Editing an antibody Fv against a DUF1905 protein

The target is a DUF1905 domain-containing protein from Propionibacteriales, possibly just one domain of it.

Target sequence: MEDFSFTAELWQWEAQTTSSWFFVSLPADLADDLRMEAGPPRGFGSIRVEVVIGSSVWKTSVFPSDGTFVLPVKKPVRVKEGIDPGDTVEVSVRPIDD

Starting design: VH: QVQLVQSGAEVKKPGASVKVSCKASGYIDDVDLLGWFRQAPGQGLEWIGDIDPEEGETNYNEIFKGKATMTADTSTNTAYMELSSLRSEDTAVYYCSRINIFLAADYWGQGTLVTVSS VL: DIQMTQRPDSLSASVGDRVTMSCKSSQSLYDSRFFGTYLTWYQQKPGQPPKLLIYWVSKRFSGVPDRFSGSGSGTDFTFTISSLQPEDIATYYCQNSQNGYITFGQGTKVEIK

All structures and binding effects are predicted in silico, not measured. Numbering is sequential along each chain. Binder residues are marked HC (heavy chain) or LC (light chain); unmarked residues are the target's.

The starting design sets acidic residues from CDR-H1 and CDR-H2 against Arg48 and Lys74. CDR-H3 and CDR-L1 cover an aromatic patch of Trp11, Trp13, Trp21, Phe23 and Phe63, while both chains surround Phe44 on a target loop. Each mutant is built on and compared with the working design, the best so far, and its edits carry forward only if it improves on that design.

1. Problem: Do HC glutamate 54 to aspartate and HC alanine 104 to glycine impair predicted binding? Solution: No, they improve it greatly. HC Asp54 keeps the salt bridge to Lys74 with a shorter side chain. HC Gly104 gives up Phe44, but CDR-H3 resettles, with HC Leu103 on Phe44 and HC Phe102 reaching Phe23. Either edit could be responsible, and both enter the working design.

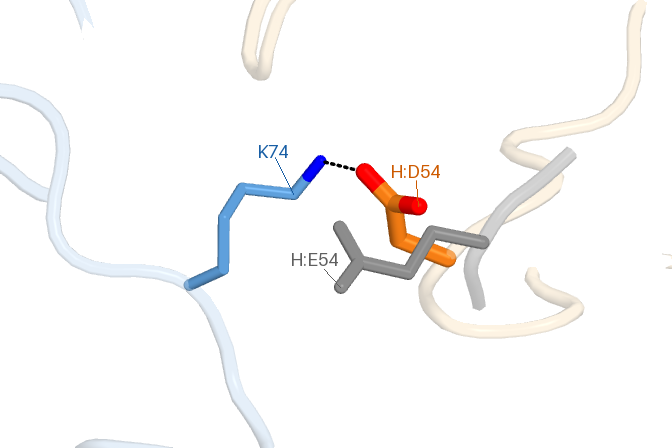
HC glutamate 54 to aspartate beside Lys74, with the old side chain gray, the new one orange and target residues blue. Dashes in these pictures mark polar contacts in a single prediction; the text follows the consensus of the predictions, so the two can differ.

2. Problem: Do HC tyrosine 27 to lysine, HC aspartate 30 to serine and HC aspartate 54 to asparagine confer improved recognition? Solution: No, predicted recognition worsens. HC Lys27 replaces a hydrogen bond and packing at Arg48 with a like charge. HC Ser30 still bonds to Thr60 but leaves Pro72, and HC Asn54 cannot form the Lys74 salt bridge. A more positive surface probably suits this basic region poorly.

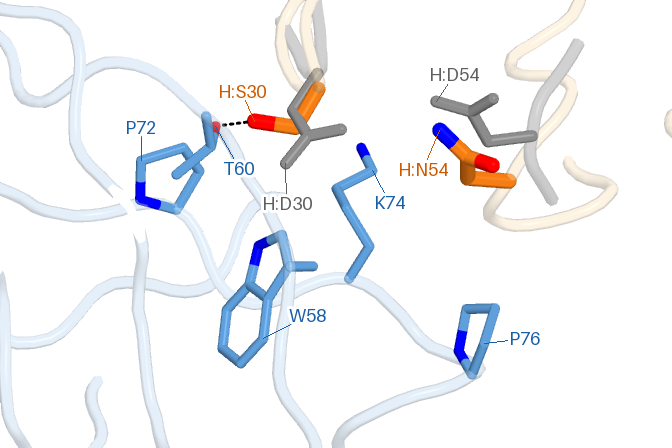
HC aspartate 30 to serine and HC aspartate 54 to asparagine, with Thr60, Pro72 and Lys74.

3. Problem: Do HC glutamate 55 to serine and HC isoleucine 101 to arginine strengthen binding? Solution: No, predicted binding stays about the same, so neither is kept. HC Ser55 loses Lys74 and Lys75, and HC Arg101 only grazes Trp21, which HC Phe102 now covers. The lost contacts may be dispensable, or offset by new ones.

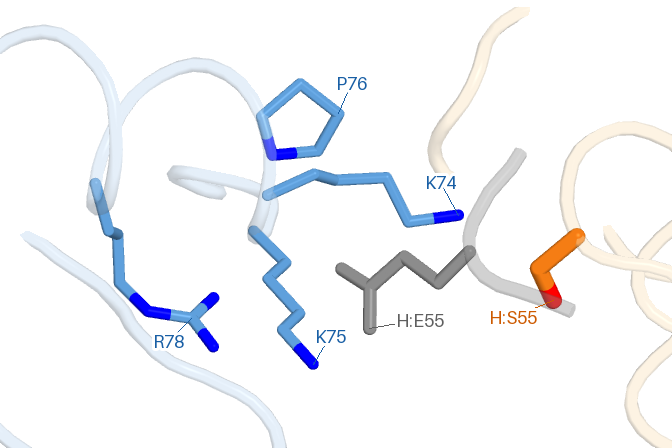
HC glutamate 55 to serine near Lys74 and Lys75.

4. Problem: In the model, do HC leucine 33 to tyrosine, HC isoleucine 101 to phenylalanine and LC tyrosine 101 to arginine tighten or loosen the complex? Solution: They loosen the modelled complex considerably. Both new rings lie on Trp21, HC Phe101 adds Trp13 and Phe23, and LC Arg101 loses only a faint touch on Thr18. The contacts do not explain the drop, though crowding is possible.

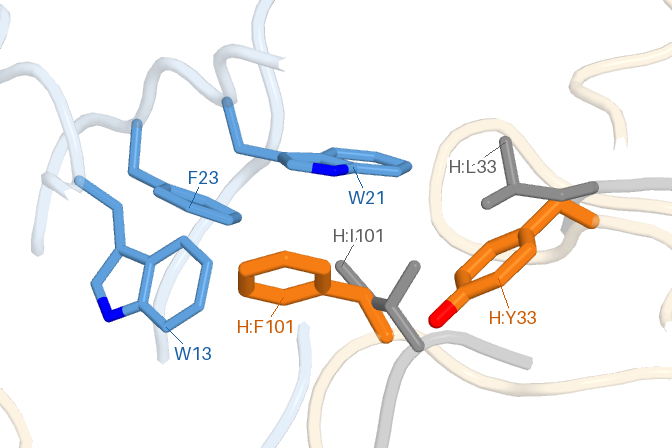
HC isoleucine 101 to phenylalanine and HC leucine 33 to tyrosine, with Trp13, Trp21 and Phe23.

5. Problem: Is the mutant with HC isoleucine 101 to leucine and HC phenylalanine 102 to glycine an improvement? Solution: No, it is a large predicted regression. HC Leu101 keeps Trp21 and adds Phe23, but HC Gly102 has no side chain to cover Phe23, Phe44 and Phe63. Losing that hydrophobic packing from CDR-H3 is the likely cost.

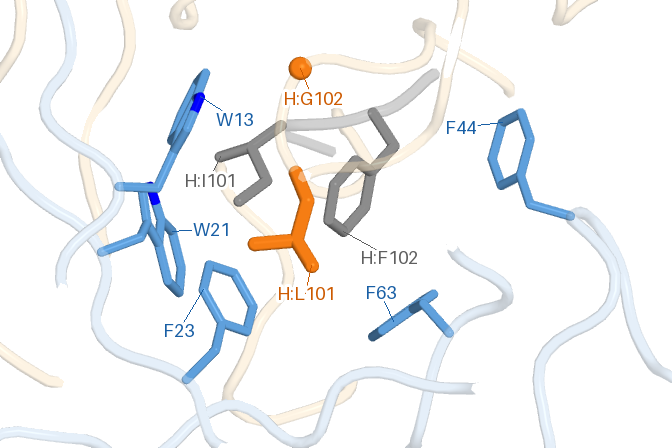
HC isoleucine 101 to leucine and HC phenylalanine 102 to glycine, with Trp21, Phe23, Phe44 and Phe63.

6. Problem: Do HC tyrosine 27 to arginine, LC phenylalanine 35 to leucine and LC tyrosine 55 to asparagine impair binding? Solution: Yes, predicted binding is impaired. HC Arg27 gains a salt bridge to Asp98 but sits near the positive Arg42 and Arg48. LC Leu35 still meets Asp66, while the framework residue LC Asn55 no longer reaches Phe44. Repulsion and lost packing may both contribute.

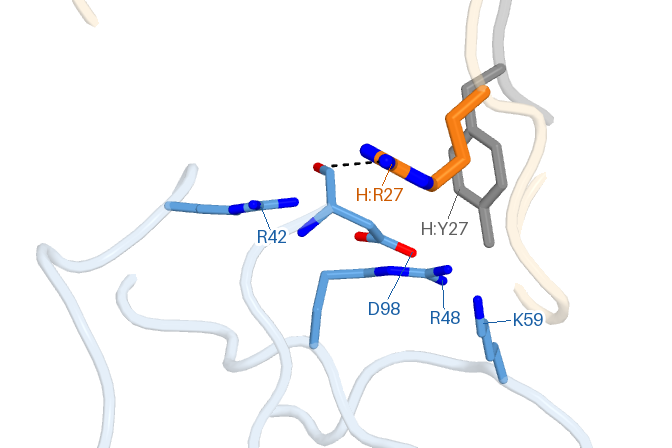
HC tyrosine 27 to arginine among Arg42, Arg48 and Asp98.

7. Problem: Do HC aspartate 30 to leucine, HC phenylalanine 102 to tyrosine and LC phenylalanine 34 to lysine confer improved recognition? Solution: No, predicted recognition worsens sharply. No reliable bound arrangement emerges, so new contacts cannot be read. The edits remove the side chain that bonds to Thr60 and bring a hydroxyl and a charge to the aromatic patch, any of which could matter.

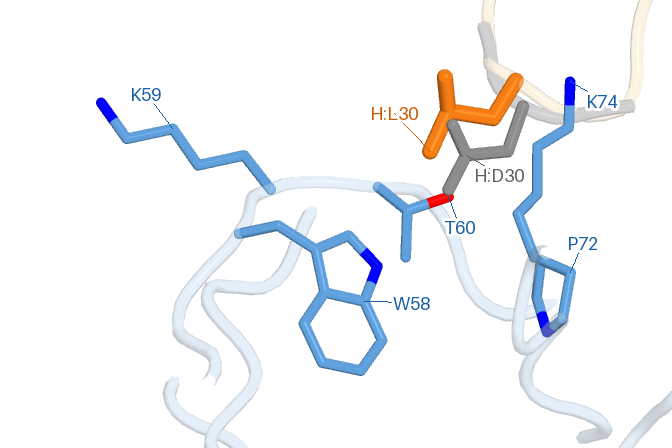
HC aspartate 30 to leucine, with Thr60, Pro72 and Lys74.

8. Problem: Do HC aspartate 54 to asparagine, HC phenylalanine 102 to serine and LC phenylalanine 35 to isoleucine strengthen binding? Solution: No, predicted binding gets much weaker. HC Asn54 loses Lys74, and the small, polar HC Ser102 only brushes Phe63 and Pro64. LC Ile35 stays on Asp66. The binder shifts and HC Tyr27 leaves Arg48, suggesting that the lost contacts help hold it in place.

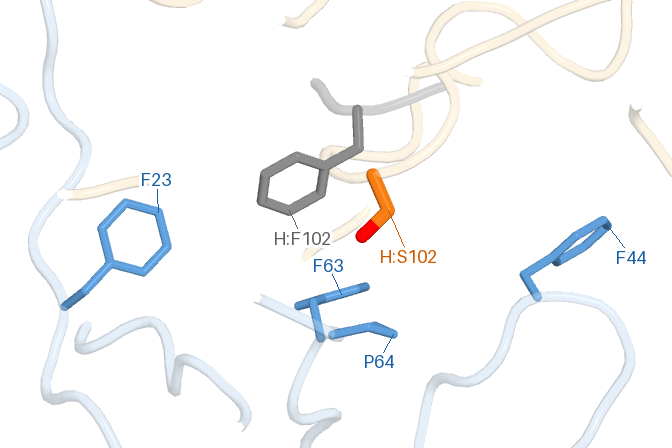
HC phenylalanine 102 to serine, with Phe23, Phe44, Phe63 and Pro64.

9. Problem: Do HC aspartate 29 to glutamate and LC phenylalanine 34 to valine tighten or loosen the complex? Solution: They loosen the modelled complex. HC Glu29 preserves the bonds to Arg48 and Ser61. LC Val34, in CDR-L1, keeps Trp11 and Trp13 but falls short of Phe23 and Val70, making it the likelier cause.

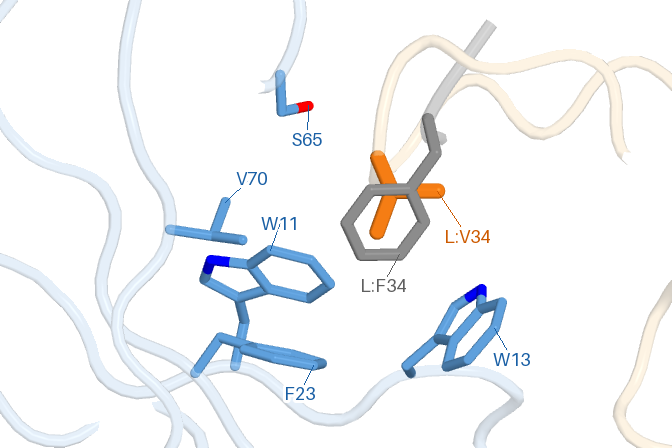
LC phenylalanine 34 to valine, with Trp11, Trp13, Phe23 and Val70.

10. Problem: Is the mutant with HC isoleucine 28 to leucine, HC glutamate 55 to aspartate and LC arginine 33 to aspartate an improvement? Solution: Yes, a predicted improvement. HC position 28 has no lasting contact either way, and HC Asp55 withdraws to the edge of Lys75. LC Asp33 keeps Trp11, adds Trp13 and hydrogen-bonds to the backbone of Glu14 and Ala15. A carboxylate suits backbone NH groups, which may explain the gain. All three edits join the working design.

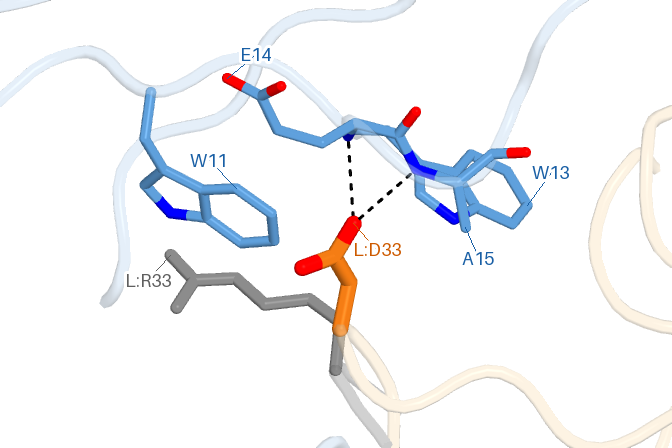
LC arginine 33 to aspartate beside Trp11, Trp13, Glu14 and Ala15.

11. Problem: Do HC valine 31 to tyrosine and HC phenylalanine 102 to glutamine impair binding? Solution: Yes, predicted binding is impaired. HC Tyr31 keeps Phe63 and Pro72, adds Phe23 and bonds to the Val70 backbone. The polar HC Gln102 retains Trp13 but loses Phe23 and Phe63, a loss the tyrosine apparently cannot make up.

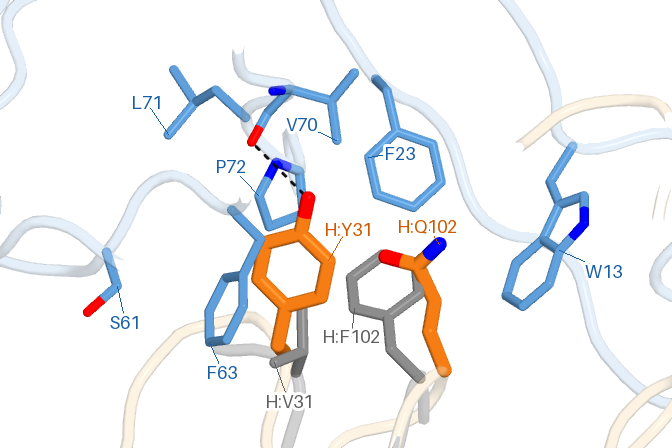
HC valine 31 to tyrosine and HC phenylalanine 102 to glutamine, with Trp13, Phe23, Phe63 and Val70.

12. Problem: Do HC aspartate 30 to phenylalanine and LC aspartate 33 to tyrosine confer improved recognition? Solution: No, predicted recognition worsens greatly. HC Phe30 rests against Trp58 and Thr60 but cannot hydrogen-bond to them as aspartate does. LC Tyr33 bonds to Glu14 and Ser65 yet gives up the backbone bonds to Glu14 and Ala15. Ring packing seems a poor substitute for these polar contacts.

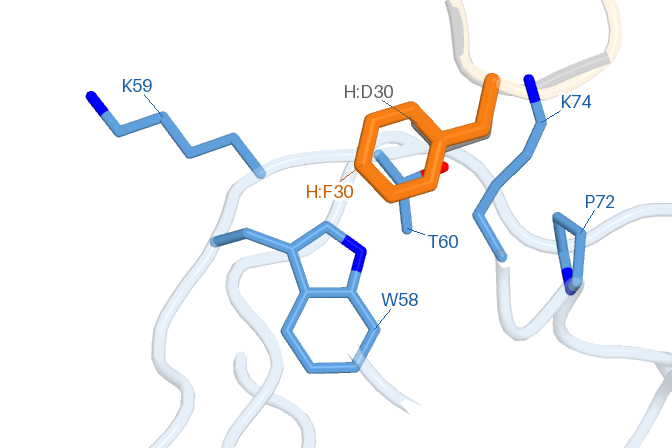
HC aspartate 30 to phenylalanine near Trp58, Thr60 and Lys74.

13. Problem: Do HC isoleucine 101 to valine, HC leucine 103 to serine and HC aspartate 106 to glycine strengthen binding? Solution: No, predicted binding gets weaker. HC Val101 holds Trp13 and Trp21, and HC position 106 stays marginal. HC Ser103 still meets Phe44, so the contacts reveal little, but serine offers that ring less hydrophobic surface.

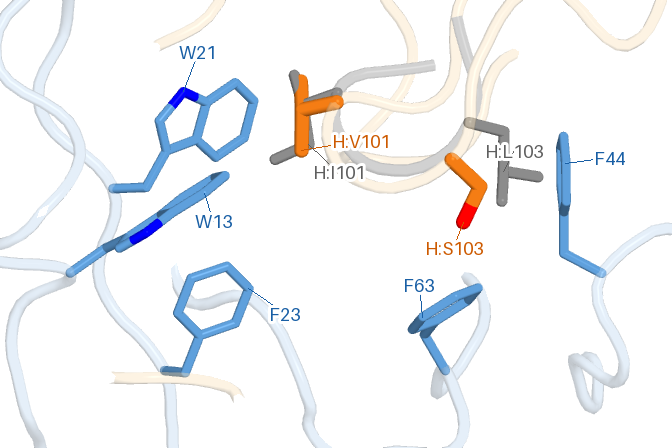
HC isoleucine 101 to valine and HC leucine 103 to serine, with Trp13, Trp21 and Phe44.

14. Problem: Do HC aspartate 30 to leucine, HC aspartate 52 to glutamate and LC asparagine 99 to isoleucine tighten or loosen the complex? Solution: They loosen the modelled complex considerably. HC Glu52 keeps the Lys74 salt bridge, and LC Ile99 keeps its backbone bond to Thr18. HC Leu30 loses Trp58, Thr60 and Pro72, again pointing to a need for hydrogen bonding here.

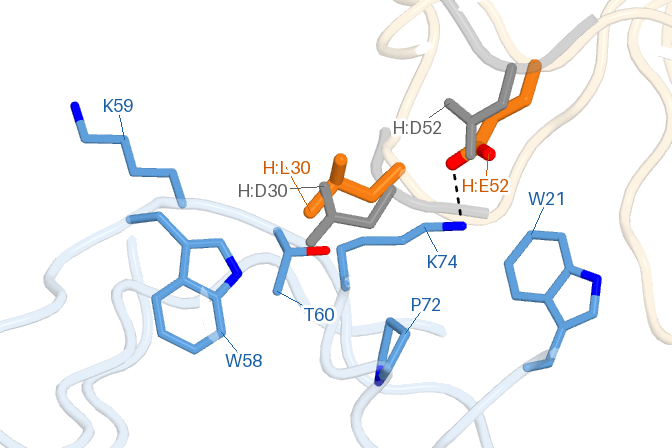
HC aspartate 30 to leucine and HC aspartate 52 to glutamate, with Trp58, Thr60 and Lys74.

15. Problem: Is the mutant with HC phenylalanine 102 to leucine, LC glutamine 98 to glutamate and LC asparagine 99 to tyrosine an improvement? Solution: No, it is a large predicted regression. HC Leu102 keeps Trp13 and Phe63 but misses Phe23. In CDR-L3, LC Glu98 drifts from Ala15 as LC Tyr99 settles on it, and elsewhere LC Asp31 loses Trp13. The damage may come from either chain.

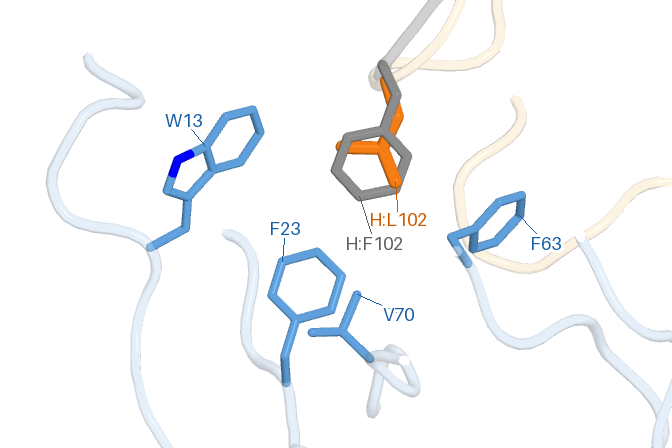
HC phenylalanine 102 to leucine, with Trp13, Phe23 and Phe63.

16. Problem: Do HC aspartate 55 to arginine, HC leucine 103 to isoleucine and HC aspartate 106 to tryptophan impair binding? Solution: Yes, predicted binding is impaired. HC Ile103 adds Phe63 and HC Trp106 settles on Phe44, but HC Arg55 brings positive charge close to Lys74. Repulsion plausibly outweighs the added packing.

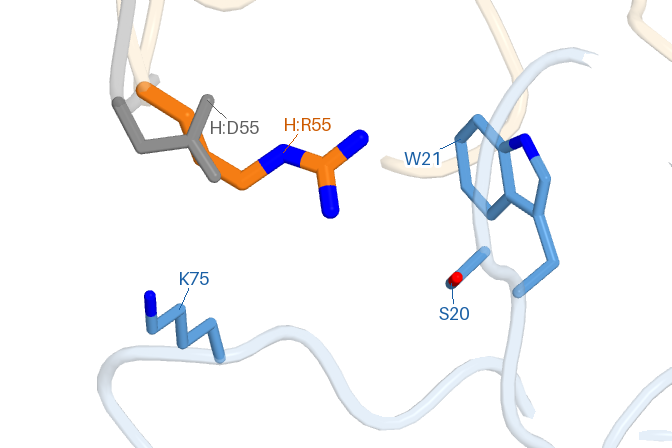
HC aspartate 55 to arginine, with Ser20, Trp21 and Lys75.

17. Problem: Do HC aspartate 29 to tyrosine, HC aspartate 52 to leucine and LC phenylalanine 34 to leucine confer improved recognition? Solution: No, predicted recognition worsens greatly. HC Tyr29 trades the Arg48 salt bridge for a hydrogen bond and leaves Thr60 and Ser61. HC Leu52 abandons Lys74 for Trp21. LC Leu34 keeps most of the ring's packing, so the lost charge pairs are the main suspects.

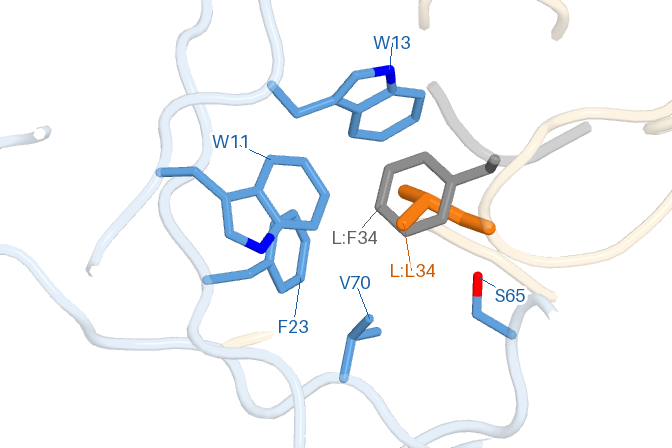
LC phenylalanine 34 to leucine, with Trp11, Trp13, Phe23 and Val70.

18. Problem: Do HC isoleucine 101 to valine, HC phenylalanine 102 to isoleucine and HC aspartate 106 to glycine strengthen binding? Solution: Yes, they strengthen predicted binding and are kept. HC Val101 holds Trp13 and Trp21, HC Ile102 retains Trp13, Phe23 and Phe63, and HC Gly106 remains marginal. HC Leu103 gains Phe63 and HC Asn100 gains Phe44, suggesting a snugger loop. Mutant 13 shares the valine and glycine, so the difference between them lies in having HC Ile102, keeping HC Leu103, or both.

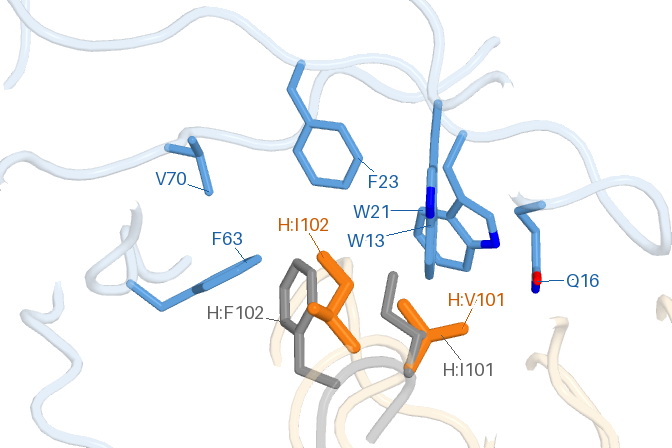
HC phenylalanine 102 to isoleucine and HC isoleucine 101 to valine, with Trp13, Trp21, Phe23 and Phe63.

The best design overall is mutant 18, which also carries the edits of mutants 1 and 10. It is predicted to bind far better than the start, with a confidently modelled interface.

Final design: VH: QVQLVQSGAEVKKPGASVKVSCKASGYLDDVDLLGWFRQAPGQGLEWIGDIDPDDGETNYNEIFKGKATMTADTSTNTAYMELSSLRSEDTAVYYCSRINVILGAGYWGQGTLVTVSS VL: DIQMTQRPDSLSASVGDRVTMSCKSSQSLYDSDFFGTYLTWYQQKPGQPPKLLIYWVSKRFSGVPDRFSGSGSGTDFTFTISSLQPEDIATYYCQNSQNGYITFGQGTKVEIK

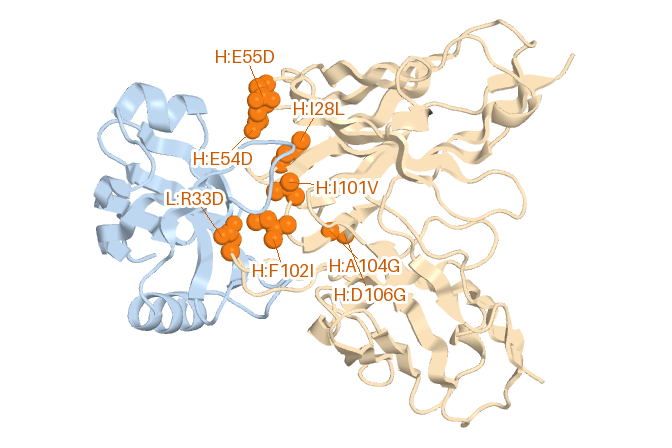
The final complex, target pale blue and binder pale orange, with side chains that differ from the start as orange spheres.

What does this target want from a binder? Because the edits come in groups, each preference is an inference. The predictions favor acids at HC 29, 52 and 54 to pair with Arg48 and Lys74, and short acids that hydrogen-bond: HC Asp30 to Trp58 and Thr60, and LC Asp33 to the Glu14 and Ala15 backbone.

On the aromatic patch, they favor a compact hydrophobic CDR-H3, with HC Val101, HC Ile102 reaching Phe23 and Phe63, and HC Leu103 on Phe44. The rings of LC Phe34, across the patch, and LC Tyr55, on Phe44, appear worth keeping.

The predictions disfavor positive charge at HC 27 or 55, hydrophobic replacements for HC Asp30, and glycine or polar side chains at HC 102. Added bulk and extra contacts do not by themselves improve predicted binding.